The target is an ANTAR domain-containing protein from *Mycolicibacterium elephantis*.

Target sequence: MTSPHRFGRTIGRQGLDTAEGVLVALRQCTVDEAFQEMIRAAHQHRVPLFTLADALVSAAGAAEVHRLDCADAARRAVIAEWGPLLSAVPRATLE

Starting binder sequence: SRSPLELMRALVKIIGPEVISLSQGELILKESKSAADIANIFYDFPEIESSPRAKELFDQLLAAVAAANQ

Folding the sequences together gives this model.
């Protein structure tokens, strides 16, 4: 076996891919457009890219309580940039 | 000395295009106005911190971007 190990190497990358998918669904845009929007948000709010991505994924699953402080700045950036959009998504009624 | 674009492309190839693709590296440069912007984007990339060669290229990238903005 000569393949590079995939286990554990890019936890931030999984978050980035998922965050891009969230934005693609919310914006109905391309993956590249979602990435550019994340880059601009990271610059605006001075938050590292993978940290911002993790916060966005956490917020998109917001029927669940955010368990990690992904850095207060990242959470605030997500709320500022995408909070209204995330809040507008219809959700099934749960108990 | 190499341009920011050449250095970004070299960095992407060293850390692996599966981490950030070449086109994503170019988009990062297009959207960034300063070395601080670049540093912020890549701060939490373990692939750079775990590779002395990647870290050296990254430092050269930051220096090249800073020089271009003077």
């Amino acid at each position: 076996m000569t393949s590079p190990h995939r286990f554990g190497r890019t936890i931030g990358r999984q978050g980035l891919d998922t965050a891009e998918g969230v934005l693609v669904a919310l914006r109905q845009c391309t993956v590249d457009e979602a990435f550019q929007e994340m880059i601009r948000a990271a610059h605006q709010h001075r938050v590292p890219l993978f940290t911002l991505a993790d916060a966005l994924v956490s917020a998109a699953g917001a029927a669940e309580v955010h368990r990690l402080d992904c850095a207060d700045a990242a959470r605030r950036a997500v709320i500022a940039e995408w909070g209204p959009l995330l809040s507008a998504v219809p959700r099934a009624t749960l108990e | 000395s190499r341009s920011p674009l050449e250095l970004m492309r070299a960095l992407v190839k060293i850390i692996g295009p599966e981490v950030i693709s070449l086109s994503q590296g170019e988009l990062i440069l297009k959207e960034s106005k300063s070395a601080a912007d670049i540093a912020n984007i890549f701060y939490d990339f373990p692939e750079i911190e775990s590779s002395p060669r990647a870290k050296e290229l990254f430092d050269q990238l930051l220096a090249a971007v800073a020089a271009a903005n003077q």

All structures and binding changes described here are computational predictions, unconfirmed by experiment.

## Round 1: Gln24→Arg

The first change, Gln24→Arg, falls in the binder's second helix, where the glutamine hydrogen-bonds to target Glu20 and rests against target Phe35. Predicted binding is much weaker, and the starting design is retained. The variant cannot be placed reliably on the target. Arginine could in principle pair with Glu20, but may be too long for this site.

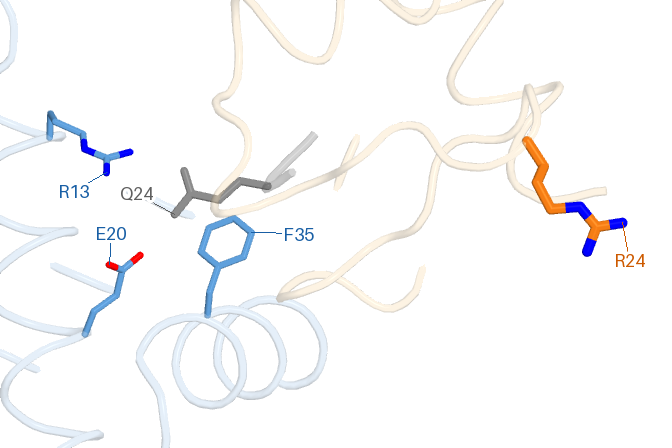
Gln24→Arg overlaid on the earlier pose, with the old side chain gray, the new one orange, and target Arg13, Glu20 and Phe35 blue. Dashes in these pictures mark polar contacts in a single prediction; the text follows the consensus of the predictions, so the two can differ.

## Round 2: Glu31→Ile

Glu31→Ile alters the same binder helix. The glutamate forms a salt bridge with target Arg40, hydrogen-bonds to Gln36, lies against Ile39 and makes a backbone hydrogen bond with His43. The change is predicted to be severely damaging. No dependable binding mode emerges, plausibly because a hydrocarbon side chain cannot replace the polar links.

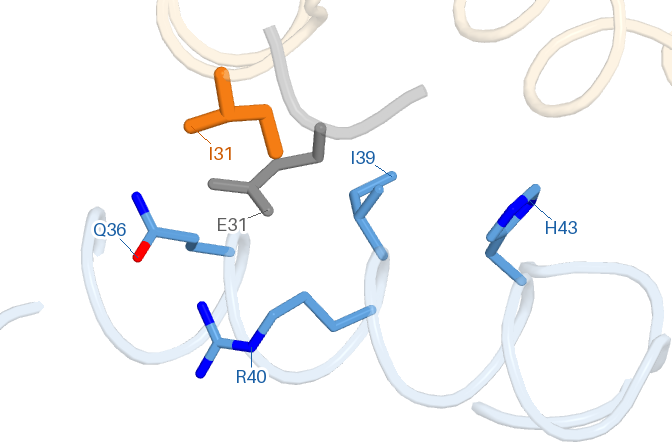
Glu31→Ile with target Gln36, Ile39, Arg40 and His43.

## Round 3: Ser32→Leu

In the binder loop that follows, Ser32→Leu replaces a serine hydrogen-bonded to target His43. The modelled interaction gets far weaker. Leucine lies against His43, but the binder shifts: its Glu31 loses the links to target Arg40 and His43, and its Asn40 loses a hydrogen bond to the backbone of target Ala42. The larger residue appears to push the surrounding polar network out of register.

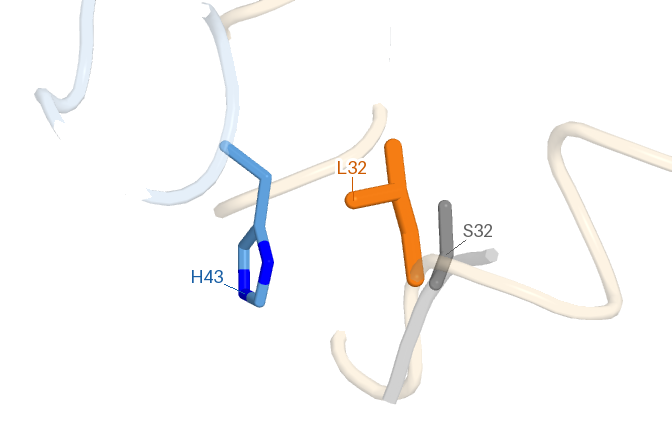
Ser32→Leu beside target His43.

## Round 4: Glu31→Leu

Glu31→Leu returns to the binder glutamate that engages target Gln36, Ile39, Arg40 and His43. Predicted affinity is much lower, and the binder's placement is uncertain. The similar results for leucine and isoleucine suggest that losing the carboxylate matters more than how its replacement branches.

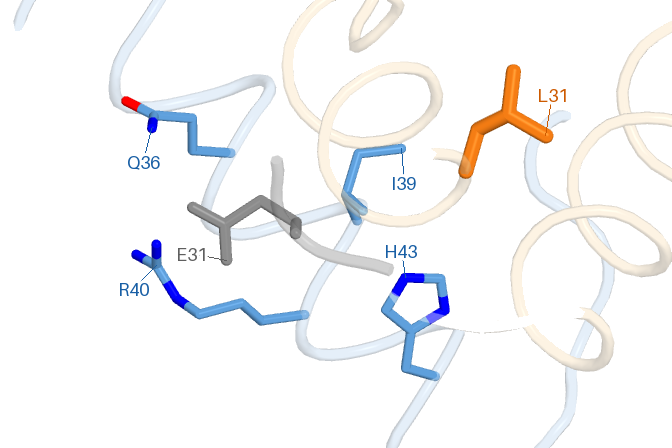
Glu31→Leu overlaid on the earlier pose, with target Gln36, Ile39, Arg40 and His43.

## Round 5: Glu31→Lys

Glu31→Lys reverses the charge of the binder residue paired with target Arg40. This is predicted to weaken binding greatly. The binder adopts a different pose, with lysine forming salt bridges to target Asp17 and Glu20 and touching Phe35. Repulsion from Arg40 may drive the rearrangement, and the new salt bridges apparently do not compensate.

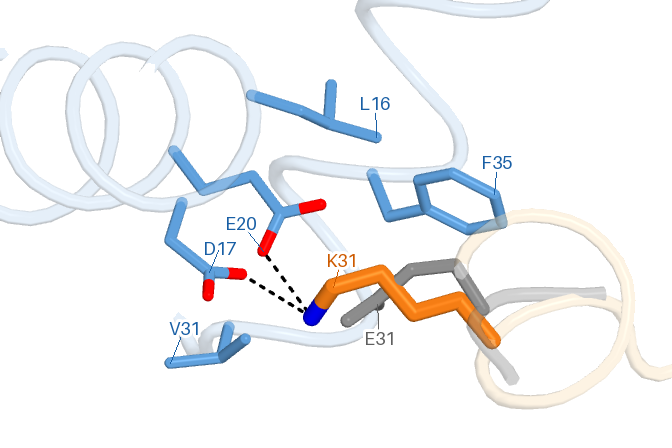
Glu31→Lys, with the old binder overlaid on the new pose near target Leu16, Asp17, Glu20, Val31 and Phe35.

## Round 6: Glu18→Lys

Glu18→Lys reverses a charge in a binder loop, at a residue that only grazes target Arg13. The change is predicted to be tolerated, with binding about the same, and is not carried forward. Lysine makes equally marginal contact, which probably explains why charge matters little here.

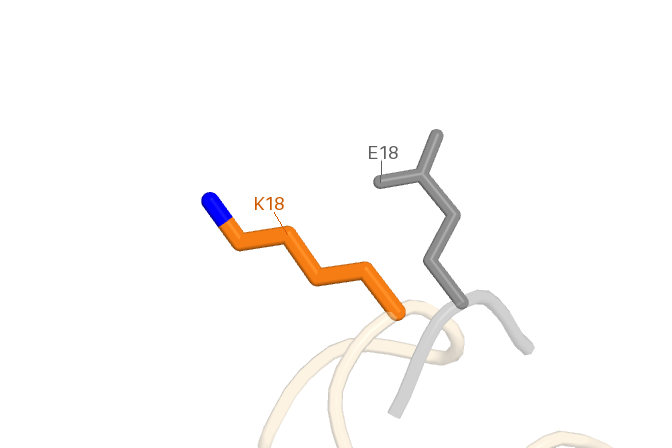
Glu18→Lys, with no target residue near enough to be drawn.

## Round 7: Asp44→Gly

Asp44→Gly removes a side chain from the loop after the binder's third helix. The aspartate hydrogen-bonds to target Thr51 and to the backbone of Phe50 and Thr51, while leaning on Phe50. Predicted binding is far weaker, with no well-defined complex. Glycine probably both forfeits this anchor and loosens the loop.

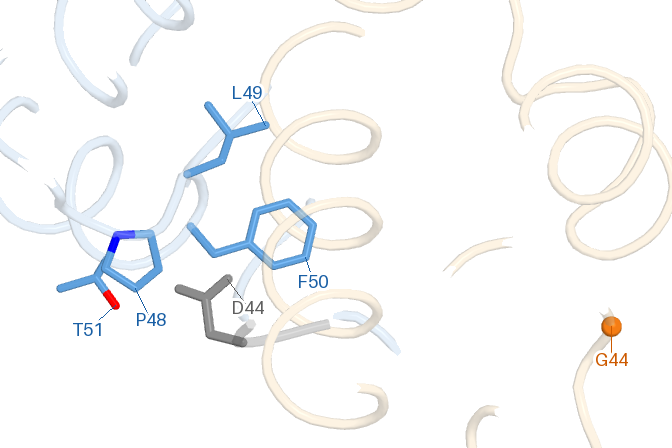
Asp44→Gly overlaid on the earlier pose, with target Pro48, Leu49, Phe50 and Thr51.

## Round 8: Glu47→Asn

In the binder's fourth helix, Glu47→Asn replaces a residue in only glancing contact with target Arg9 and Phe50. The change is predicted to be highly damaging, and leaves the binding mode unresolved. The contacts do not explain so large an effect, although lost long-range attraction or asparagine's poor helix propensity could contribute.

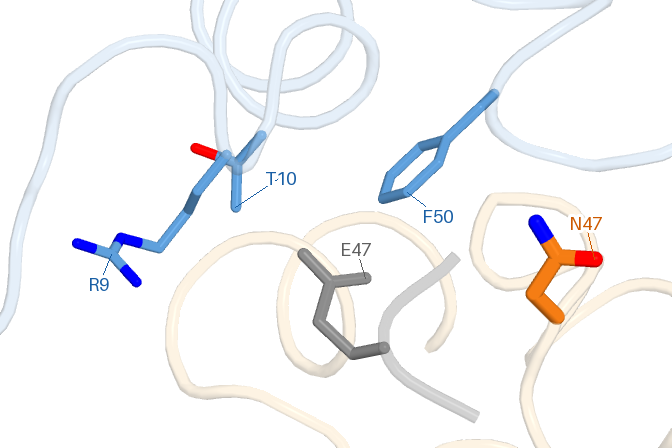
Glu47→Asn overlaid on the earlier pose, with target Arg9, Thr10 and Phe50.

## Round 9: Gln24→Tyr

Gln24→Tyr puts an aromatic ring where the binder's glutamine meets target Glu20 and Phe35. The modelled interaction becomes much weaker. No trustworthy arrangement is found; the rigid ring may be unable to place its hydroxyl where the amide made its hydrogen bond.

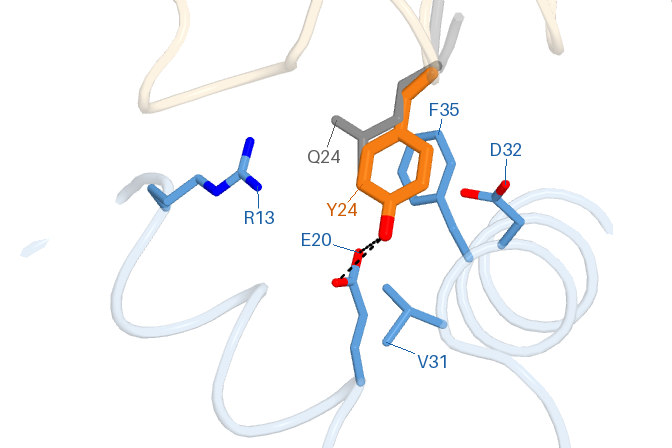
Gln24→Tyr with target Arg13, Glu20, Val31, Asp32 and Phe35.

## Round 10: Asn40→Ser

Asn40→Ser shortens a residue of the binder's third helix that hydrogen-bonds to the backbone of target Ala42 and Val47 and sits against Arg46 and Val47. Predicted affinity is lower, so the starting sequence remains the best design so far. Serine merely brushes target Val47, Pro48 and Leu49, and seems too short to reach the same backbone groups.

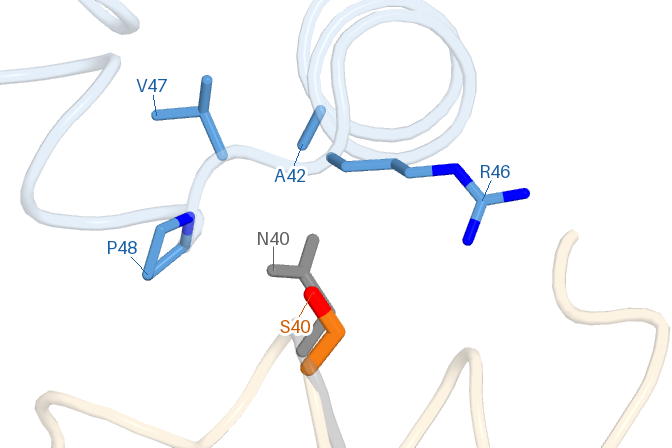
Asn40→Ser with target Ala42, Arg46, Val47 and Pro48.

## Round 11: Gln24→Met

Gln24→Met gives the binder a flexible, nonpolar side chain at its contact with target Glu20 and Phe35. The change is predicted to weaken binding sharply, and the complex is poorly defined. Because methionine is close to glutamine in size, the missing hydrogen bond to Glu20 is a likely cause.

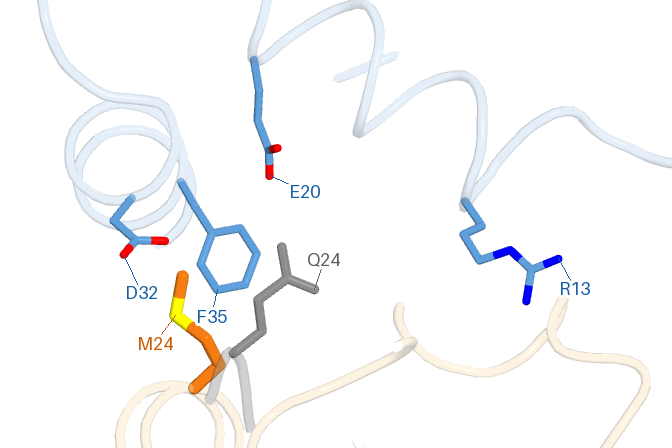
Gln24→Met with target Arg13, Glu20, Asp32 and Phe35.

## Round 12: Ser23→Arg

Ser23→Arg lengthens a residue in the binder's second helix that has no persistent contact with the target. Predicted binding is stronger, and this variant becomes the best design so far. Arginine forms a salt bridge with target Asp32, its length and charge apparently recruiting an acidic group beyond serine's reach.

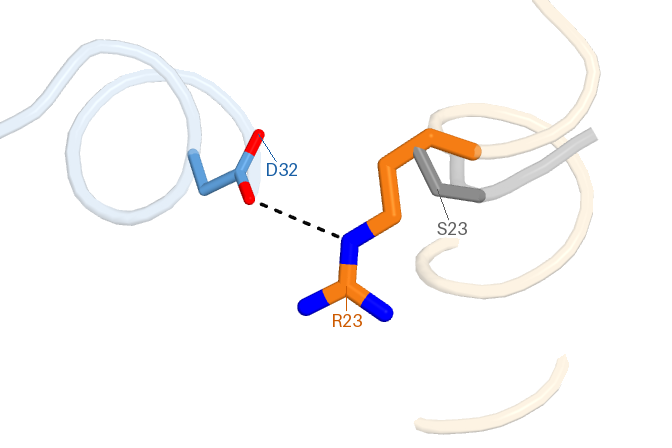
Ser23→Arg beside target Asp32.

## Round 13: Gln24→Leu

In the binder now carrying Arg23, Gln24→Leu replaces the neighbouring amide that contacts target Glu20 and Phe35. Predicted affinity is far lower, and glutamine stays. Leucine settles against target Ile39 in a shifted pose; binder Leu27 loses contact with target Gln36, and binder Glu31 with target Ile39 and Arg40. Together with the other replacements at this position, this suggests that glutamine helps align the whole helix.

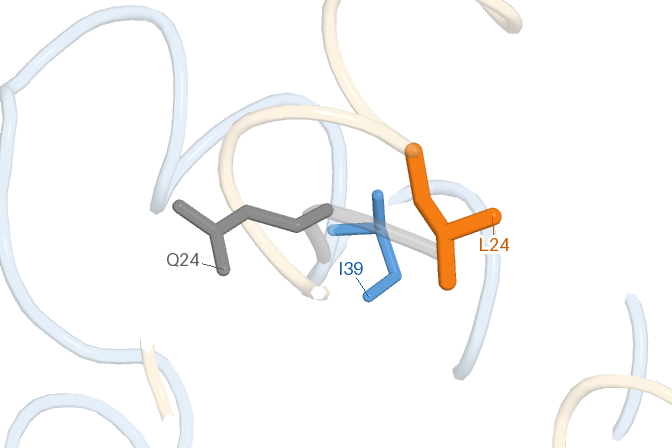
Gln24→Leu, with the old binder overlaid on the new pose near target Ile39.

## Round 14: Ile41→Glu

Ile41→Glu introduces a charge into the binder's third helix. The isoleucine nestles among target Ile39, His43 and Leu49 and shares a backbone-to-backbone hydrogen bond with Leu49. The change is predicted to be very damaging and is dropped. No reliable complex results, probably reflecting the cost of burying a carboxylate on a largely hydrophobic patch.

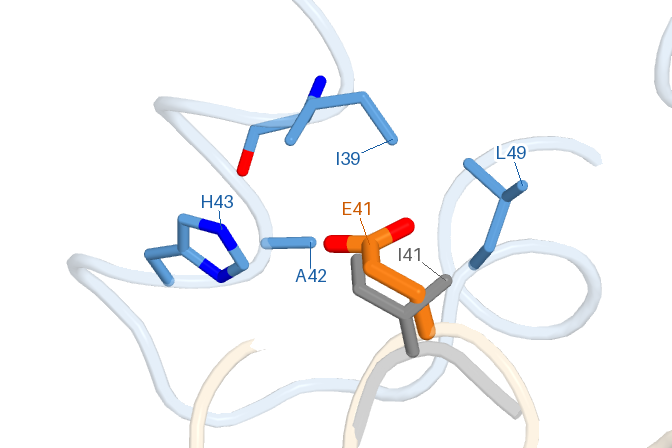
Ile41→Glu overlaid on the earlier pose, with target Ile39, Ala42, His43 and Leu49.

## Round 15: Tyr43→Ala

Tyr43→Ala trims a binder loop residue that rests on target Pro48. The change is predicted to be advantageous and joins Arg23 in the best design so far. Alanine still touches Pro48, and binder Ile20 gains a contact with target Leu16. The ring seems dispensable, and removing it may let the binder seat more closely elsewhere.

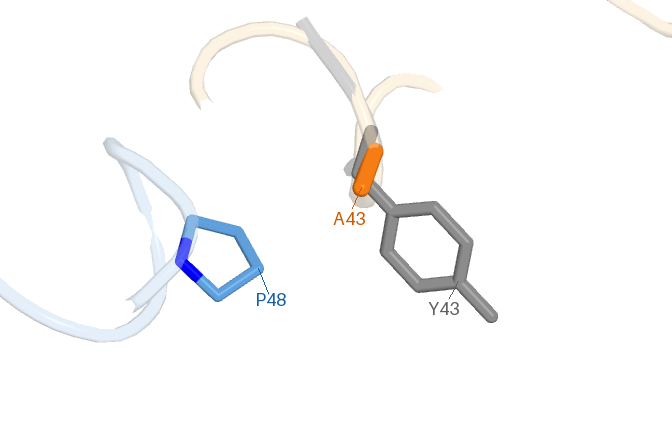
Tyr43→Ala beside target Pro48.

## Round 16: Phe45→Val

In the same binder loop, Phe45→Val replaces a ring lying against target Leu49 and Phe50. The modelled interaction gets stronger, and the change is kept. Valine retains only the Phe50 contact, while binder Ile28 now reaches target Leu49 and binder Gln24 meets target Leu16. A smaller hydrophobic residue may leave room for the second helix to approach.

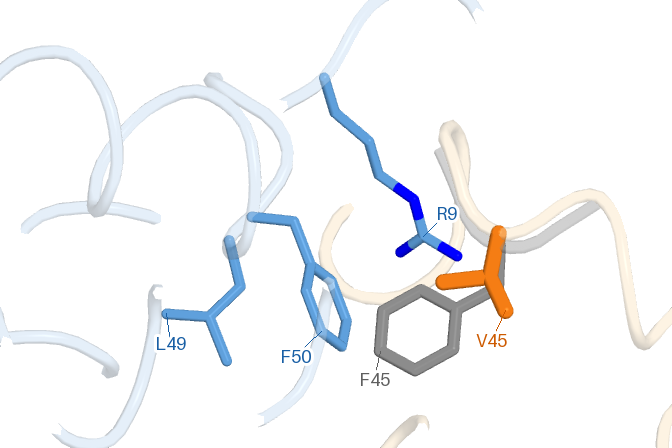
Phe45→Val with target Arg9, Leu49 and Phe50.

## The resulting design and the target's preferences

The best design of the series combines Ser23→Arg, Tyr43→Ala and Phe45→Val, and its predicted binding is much stronger than that of the starting binder.

Final binder sequence: SRSPLELMRALVKIIGPEVISLRQGELILKESKSAADIANIFADVPEIESSPRAKELFDQLLAAVAAANQ

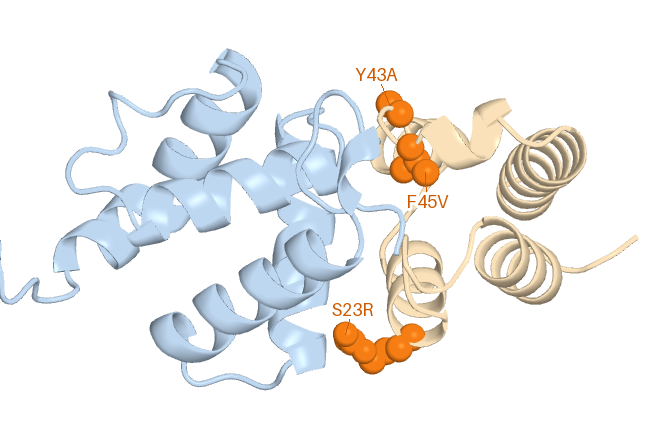
The whole final complex, with the target pale blue, the binder pale orange and side chains that differ from the start as orange spheres.

The predictions favor a hydrophobic centre, in which binder Leu27, Ile28 and Ile41 together cover target Phe35, Ile39 and Leu49, surrounded by closely matched polar groups. On the binder, these are glutamine at 24 for target Glu20, glutamate at 31 for target Gln36 and Arg40, and a small serine at 32 for target His43. Binder Asn40 and Asp44 add hydrogen bonds to the target's backbone. Around these anchors, the models prefer a long, positive side chain at binder position 23, facing target Asp32 and Glu20, and compact nonpolar residues at 43 and 45, against target Pro48 and Phe50.

The predictions argue against making binder positions 24, 31 or 32 hydrophobic, placing a positive charge at 24 or 31, shortening 40 or 44, or burying an acid at 41. Sparse contact is no guarantee that a position is free to vary: binder Glu18 tolerates lysine, whereas Glu47 is strongly preferred to asparagine.